The target was the plasmid stability protein StbB from Pseudomonadaceae: MKIVITNQQGRIGKSSIAGNAFLPFMPEGTQFFSIESLNDGAEQFGVELTKHRGGDTLDILSQVMTADHVLLDVGASNFEQFFLGLTEFSGVEDFDLFVVPTVPGKRESLETMKTVAKLRAFGVPADRIRIVFNMVDLQDLAEPLESAVKRSFAEILDFSKSEKSCVADPKIALRKSNLFDHLSRSRQTLGEALADKTDYAAEMRATVSDPEEHKRVRDAFAAMRLAKLVAADCHDLFKRVTAGIQ

The starting design was a 67-residue minibinder: ESLDDISDEELLNYERFLNGDDPDSGFTAEDFARMYGRLLRVAEDSGESVRDIYRKMIRRVKEIENR

Predicted structure:
């Protein structure tokens, strides 16, 4: 299974989608590449893909193309150079799926549509371009996620439907969550939070006489409980976005 | 439909929106989707790939800009 995650725009939660919604559910031994982290700067990697083959960058590209399972995170600044280079290798056919995460906003929707059009121009089939609706805002606790997607992403949904440009299913979505902000501040991954085997009932009982420590234990318990719900949402997302991929 | 059926102005506006960041073009998301759909129909009618039509469009835009 070889998956590319990309958008020509930053600040859409692309790294979180890759690390929390894809990598944990992909086959064991999946190699994770970030194009921006493969160079000392994003431009350097993109230039080497389109201009010459030399150096450590070529070895990295060989590993991506020869690996059994790949998750590739292509940053905004490397998008055009990477895909131009990929086209020269006929490498588009080596990937099963091109995932385009997006977030609410008029500019964000326009940039997502441009990303889709460019992927098509580089030879990616429409049925291999799949939108992930990220950071979806609900109007209230009762609003269904699918309704919020239809409200917030109407232009992308219309573009997908009327022009058959990509797969844009309102069910392929994640709601906005404070957990990722919390994990970032505590420098903890979702996987680490899920692996937490602490007996919080025992720790809450043990700390009842120490108000500061009791609050810390309570907050850690709440984070562990929220992590289980978010992980279930991420797993459901992964199953929906990869449906029909072998 | 053929690529020649699309005006120079329409192609320039689409290419500038697709590859540029000119927010003052007046080119809407609806204009983008419509033009994208026309280029898909050009590819279908000619039997050429979307990639080949895109490359032809870029060549034509460069010719227009060199006038």
């Amino acid at each position: 299974m070889k998956i590319v995650i990309t958008n020509q725009q930053g600040r859409i939660g692309k790294s979180s989608i890759a690390g929390n919604a894809f990598l944990p559910f992909m086959p064991e031994g999946t190699q994770f590449f970030s194009i921006e982290s493969l160079n000392d700067g994003a431009e350097q990697f993109g230039v080497e893909l389109t201009k010459h083959r030399g150096g450590d960058t070529l070895d990295i590209l060989s590993q991506v193309m020869t690996a059994d399972h790949v998750l590739l995170d292509v940053g905004a600044s490397n998008f055009e150079q990477f895909f131009l280079g990929l086209t020269e290798f006929s490498g588009v056919e080596d990937f099963d799926l091109f995932v385009v995460p997006t977030v609410p906003g008029k500019r964000e929707s326009l940039e997502t549509m441009k990303t889709v059009a460019k992927l098509r121009a580089f030879g990616v089939p429409a049925d291999r371009i799949r939108i992930v609706f990220n950071m979806v805002d609900l109007q209230d606790l009762a609003e269904p996620l699918e309704s919020a997607v239809k409200r917030s992403f109407a232009e992308i949904l219309d573009f997908s439907k009327s022009e058959k440009s990509c797969v844009a299913d309102p069910k392929i979505a994640l709601r906005k969550s404070n957990l990722f902000d919390h994990l970032s501040r505590s420098r903890q991954t979702l996987g680490e939070a899920l692996a937490d085997k602490t007996d919080y009932a025992a720790e809450m009982r043990a700390t009842v006489s120490d108000p500061e420590e009791h609050k810390r234990v309570r907050d850690a318990f709440a984070a562990m409980r929220l992590a289980k719900l978010v992980a279930a949402d991420c797993h459901d997302l992964f199953k929906r976005v990869t449906a029909g991929i072998q | 439909e053929s690529l020649d059926d699309i005006s120079d102005e329409e192609l320039l506006n689409y290419e500038r929106f697709l590859n540029g960041d000119d927010p003052d073009s007046g080119f809407t998301a609806e204009d983008f989707a419509r033009m994208y759909g026309r280029l898909l129909r050009v590819a279908e009618d000619s039997g050429e790939s979307v990639r080949d039509i895109y490359r032809k469009m870029i060549r034509r835009v460069k010719e227009i800009e060199n006038r």

The site was a largely helical surface of StbB, where the nonpolar L110, M113, A117, A121 and F159 lay among the charged K114, K118, R120 and E163. The binder's first helix and the following loop met target L110, K114 and K118, its second helix covered M113, A117 and F159, and its third reached R120 and A121. All structures and binding effects described here were computed, and none was measured.

## Trial 1: Y36L

Binder Y36, in the second helix, lay against target A117, F159, E163 and S165 and hydrogen-bonded to R120. With Y36L, predicted binding came out weaker than for the starting design, which remained the working design. The variant could not be placed reliably on the target. Leucine may have filled this space less well than the flat ring.

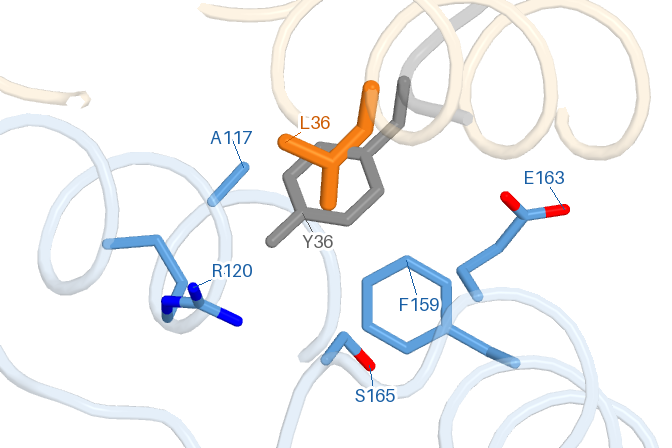
Y36L beside target A117, R120, F159, E163 and S165, with the old side chain in gray, the new one in orange and target residues in blue. Throughout, dashed lines are the polar contacts of just the one model drawn; the text goes by what most predictions agree on, which may be fewer bonds.

## Trial 2: Y36F

This edit removed only the hydroxyl of binder Y36, the residue hydrogen-bonded to target R120. Much tighter binding was computed for Y36F, and it was carried forward. The new ring rested on target A117, R120, F159 and S165, without the hydrogen bond or the E163 contact. The site appeared to value the ring itself, and the hydroxyl may have cost more to strip of water than its bond repaid.

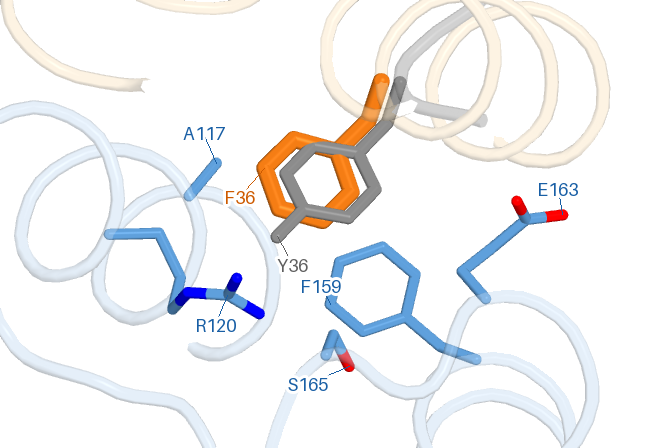
Y36F with target A117, R120, F159, E163 and S165.

## Trial 3: A33K+F36M+Y54F

Binder A33 touched target F159, F36 occupied the A117 and F159 patch, and Y54, in the third helix, met target A121. Against the working design, the A33K+F36M+Y54F variant was predicted to bind more weakly and was dropped. K33 reached target M113 and F159 and formed a salt bridge with E155, F54 retained A121, and binder R51 gained target F122. M36 lost target S165. Removal of the ring at 36 was a plausible cause, although the edits were not separated.

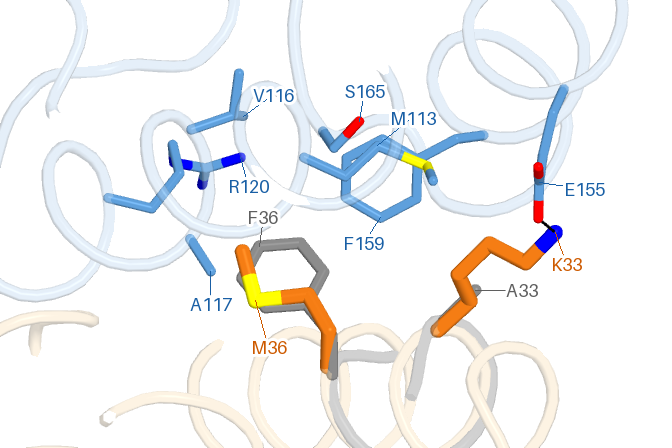
F36M and A33K with target M113, A117, R120, E155, F159 and S165.

## Trial 4: A33L+R51K

In the working design, binder A33 touched only target F159, while R51, in the third helix, lay against target T87. The predicted consequence of A33L+R51K was strengthened binding, and both edits were kept. L33 spanned target M113 and F159, and K51 settled against target F122 and G123. Leucine probably covered more nonpolar surface than alanine had, but either edit could have supplied the gain.

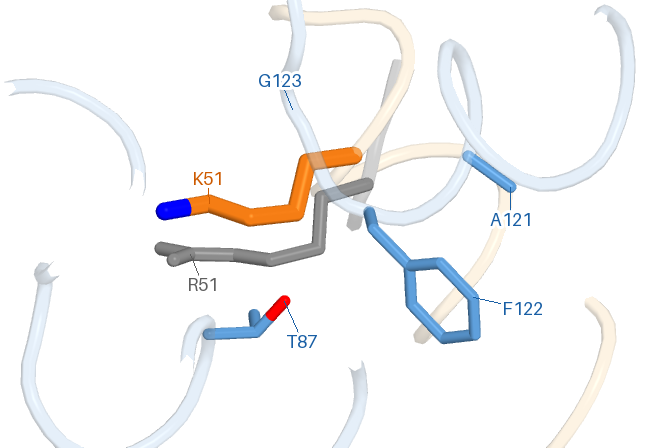
R51K with target T87, A121, F122 and G123.

## Trial 5: D22P+M35L+I64V

Binder D22 lay in a loop, M35 in the second helix and I64 in the third, all without lasting target contact. For the binder carrying D22P+M35L+I64V, modelled association was favored over the working design, and all three were adopted. The new residues made no steady contact either, so the interface did not explain the result. A stiffer loop or better internal packing may have contributed.

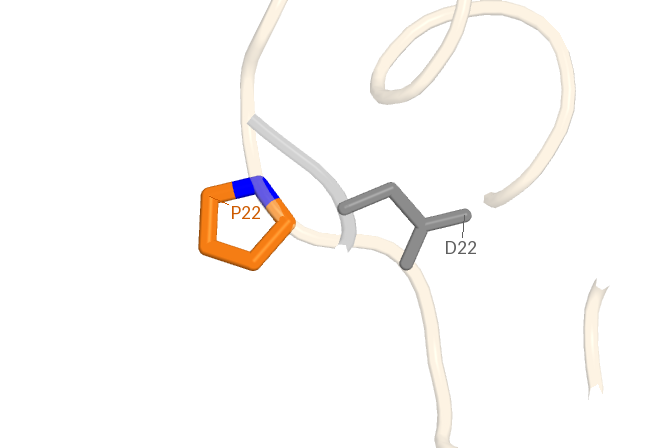
D22P, with no target residue near enough to be drawn.

## Trial 6: Y14I

Binder Y14, in the first helix, only grazed target A117. With Y14I, predicted binding came out far weaker than for the working design, so tyrosine stayed. No dependable binding arrangement emerged. So slight a contact hardly accounted for the loss, and the ring may instead have supported the binder's own helices.

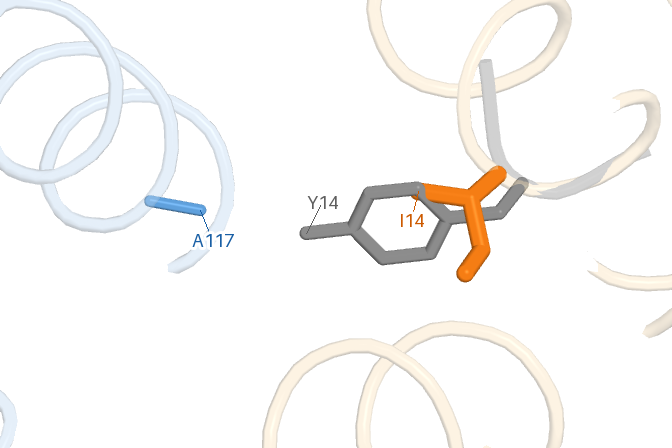
Y14I beside target A117.

## Trial 7: L33K

Binder L33 rested on target M113 and F159. Essentially unaltered binding was computed for L33K, and leucine was retained. Lysine kept both contacts and added a salt bridge with target E155, although binder E30 also came near that like charge. Elsewhere, binder F32 and F36 gained target A117 and E163 respectively, while binder A29 lost L110 and L40 lost E163. The hydrocarbon stem of lysine probably stood in for leucine, with the other changes roughly cancelling.

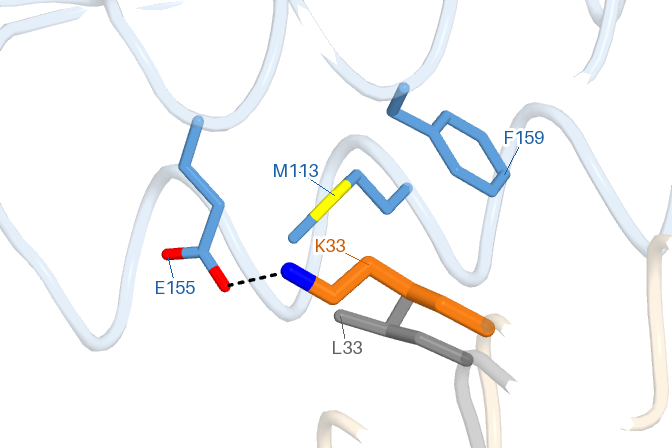
L33K with target M113, E155 and F159.

## Trial 8: N19D+G37K+K51V

Binder N19 hydrogen-bonded to target K118, G37 brushed target E163, and K51 lay on target F122 and G123. Compared with the working design, the N19D+G37K+K51V variant was predicted to bind far more weakly and was set aside. D19 formed a salt bridge with K118 but approached the acidic target E80, K37 leaned on E163, and V51 kept only F122. Charge repulsion, the shorter side chain at 51 or added bulk at 37 could each have contributed.

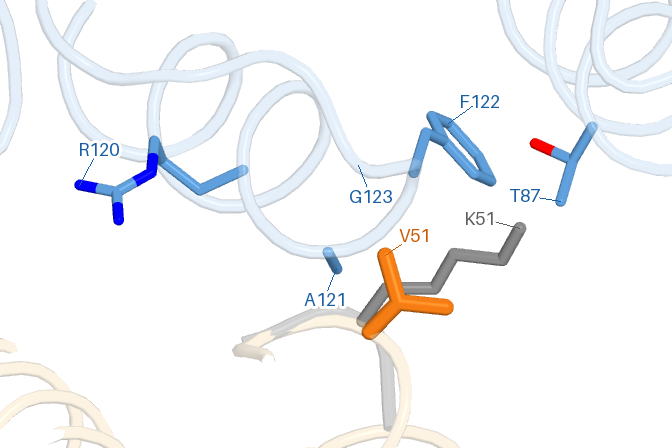
K51V with target T87, R120, A121, F122 and G123.

## Trial 9: A29S+F32Y+L40Y

Along the binder's second helix, A29 touched target L110, F32 met target K114, and L40 lay against target E163 and S165. The computed consequence of A29S+F32Y+L40Y was greatly weakened binding, and none of the edits was kept. The variant's position on the target was uncertain. Each edit introduced a hydroxyl and extra bulk where a nonpolar side chain had fitted, a possible penalty that could not be assigned to any one of them.

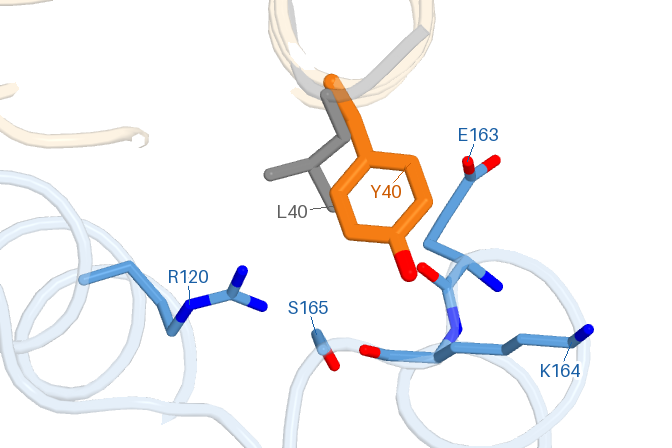
L40Y, with the variant laid onto the earlier design's pose, beside target R120, E163, K164 and S165.

## Trial 10: F36V

Binder F36 now contacted target A117, F159 and S165. For the binder carrying F36V, predicted association was strongly disfavored relative to the working design, and phenylalanine stayed. As with leucine here, no well-defined complex was obtained. Valine was probably too short to replace the ring, and its branching near the backbone also suits helices poorly.

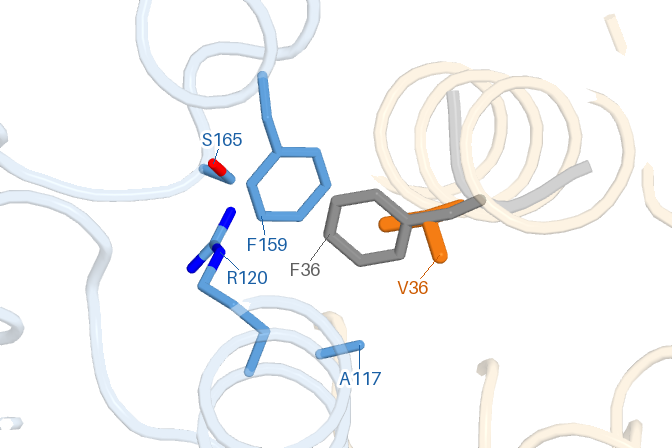
F36V with target A117, R120, F159 and S165.

## Trial 11: L40F

Binder L40 sat one helical turn beyond F36, against target E163 and S165. With L40F, modelled binding came out far weaker than for the working design, and the edit was discarded. The variant had no reliable placement. The result suggested that this position had little room for a rigid ring, consistent with the earlier variant containing L40Y.

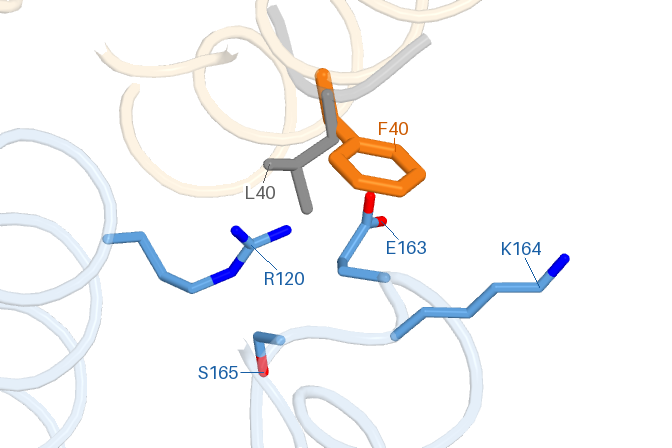
L40F with target R120, E163, K164 and S165.

## Trial 12: G20D

Binder G20, in the loop after the first helix, made only marginal contact with target K114. Tighter binding was computed for G20D, which joined the working design. Aspartate formed a salt bridge with K114, though it lay near the acidic target E111. Binder F36 gained target V116, while binder N19 lost its hydrogen bond to K118. The new charge pair probably helped outweigh the repulsion and the lost bond.

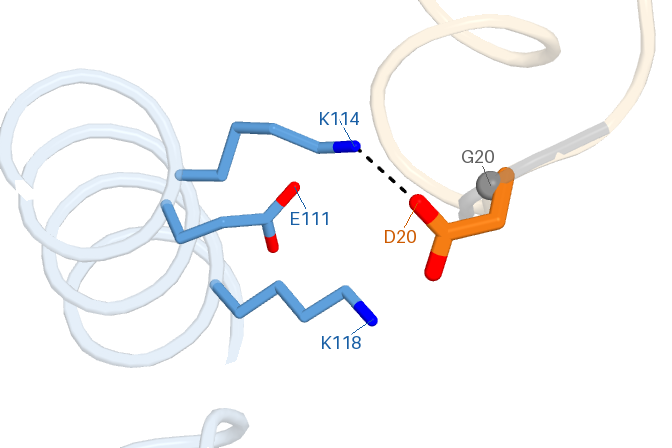
G20D with target E111, K114 and K118.

## Trial 13: L18F+L40R

Binder L18 lay against target K114 and K118, and L40 touched target S165. Relative to the working design, the L18F+L40R variant was predicted to bind far more weakly and was not retained. The binder shifted, leaving F18 with packing and a backbone hydrogen bond to K118 alone, and R40 without a steady partner. Binder F32 gained target A117, but F36 lost V116 and binder R41 lost its salt bridge with E163. Either replacement may have disturbed the seating of the second helix.

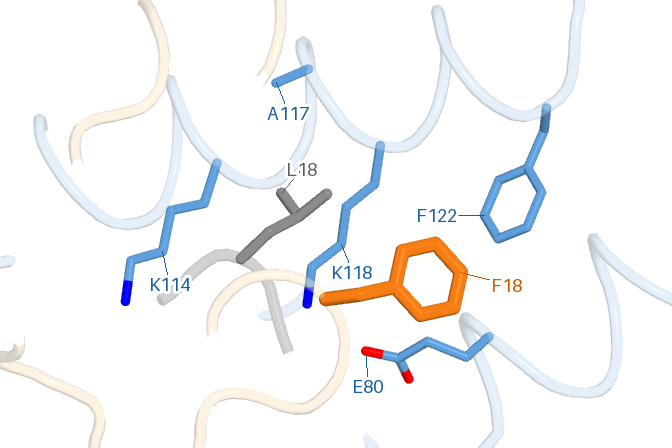
L18F with target E80, K114, A117, K118 and F122.

## Trial 14: S49G

Binder S49, in the loop before the third helix, had no persistent target contact. For the binder carrying S49G, predicted association was on par with the working design, which kept its serine. Glycine did not engage the target either, suggesting that this side chain mattered little to the interface.

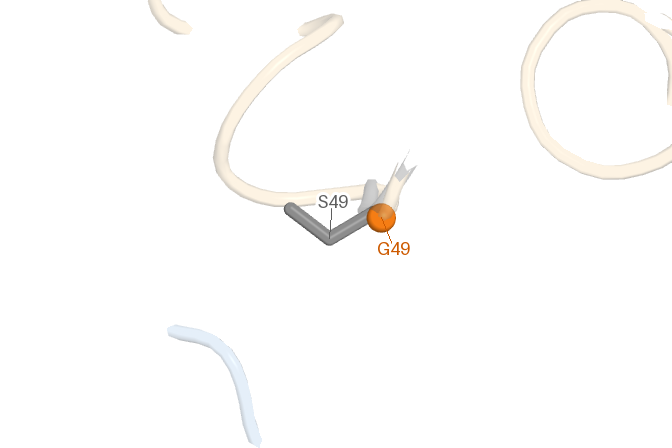
S49G, with no target residue close enough to be shown.

## Trial 15: F36R+L40Y+Y54R

Binder F36 rested on target V116, A117, F159 and S165, with L40 on S165 and Y54 on A121. The predicted consequence of F36R+L40Y+Y54R was greatly weakened binding, and the working design stood. The variant took a different pose, in which both arginines formed salt bridges with target E28. R36 also hydrogen-bonded to the backbone of target P24 and M26, and Y40 grazed target E28 and G29. The charged side chains probably suited the original nonpolar patch poorly, although L40Y may have shared the blame.

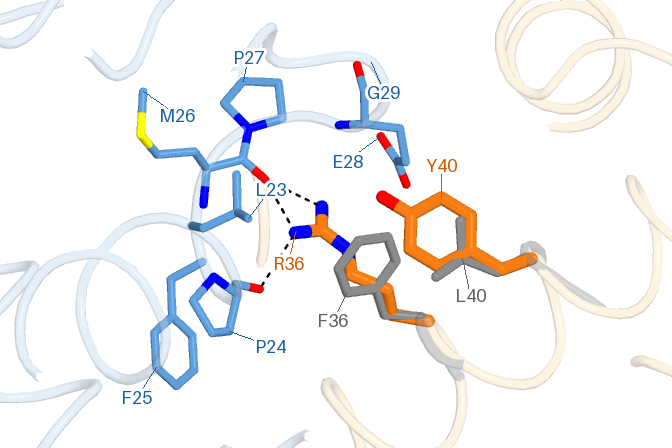
F36R and L40Y, with the old binder laid onto the new pose, beside target L23 through G29.

## The resulting design

The best design overall carried G20D+D22P+A33L+M35L+Y36F+R51K+I64V: ESLDDISDEELLNYERFLNDDPPDSGFTAEDFLRLFGRLLRVAEDSGESVKDIYRKMIRRVKEVENR

It was predicted to bind far more tightly than the starting design, and its interface was modelled with confidence.

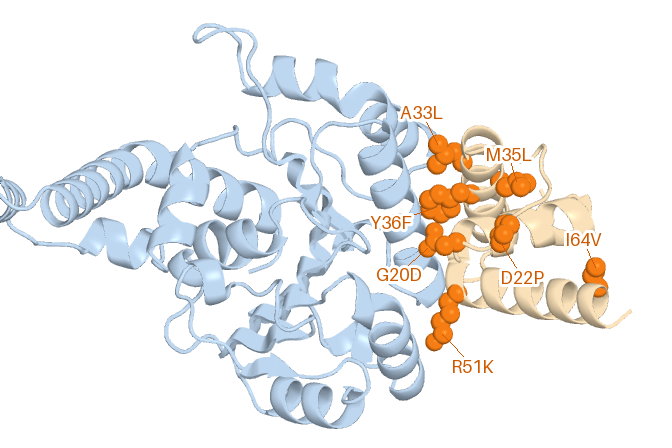
The whole final complex, with the target in pale blue, the binder in pale orange and side chains that differ from the start as orange spheres.

The predictions most clearly favored phenylalanine at binder position 36, against target V116, A117, F159 and S165. Nearby, position 33 accepted either leucine or lysine across target M113 and F159, and position 40 fared best as leucine. Charged residues suited the edges, where binder D20 paired with target K114 and binder R41 with target E163. Binder F17, L18, A29 and F32 supplied nonpolar packing along target L110, K114 and K118, while binder V50, K51 and Y54 covered target R120 to G123, although none of these seven was tested alone. The predictions also favored keeping binder Y14 and adopting P22, L35 and V64 as a group, despite their little or no target contact.

They disfavored a ring hydroxyl or a smaller aliphatic side chain at 36, an aromatic ring at 40, and isoleucine at 14. Less certainly, because the evidence came from combined edits, they argued against adding hydroxyls or arginines to the binder's nonpolar contact face.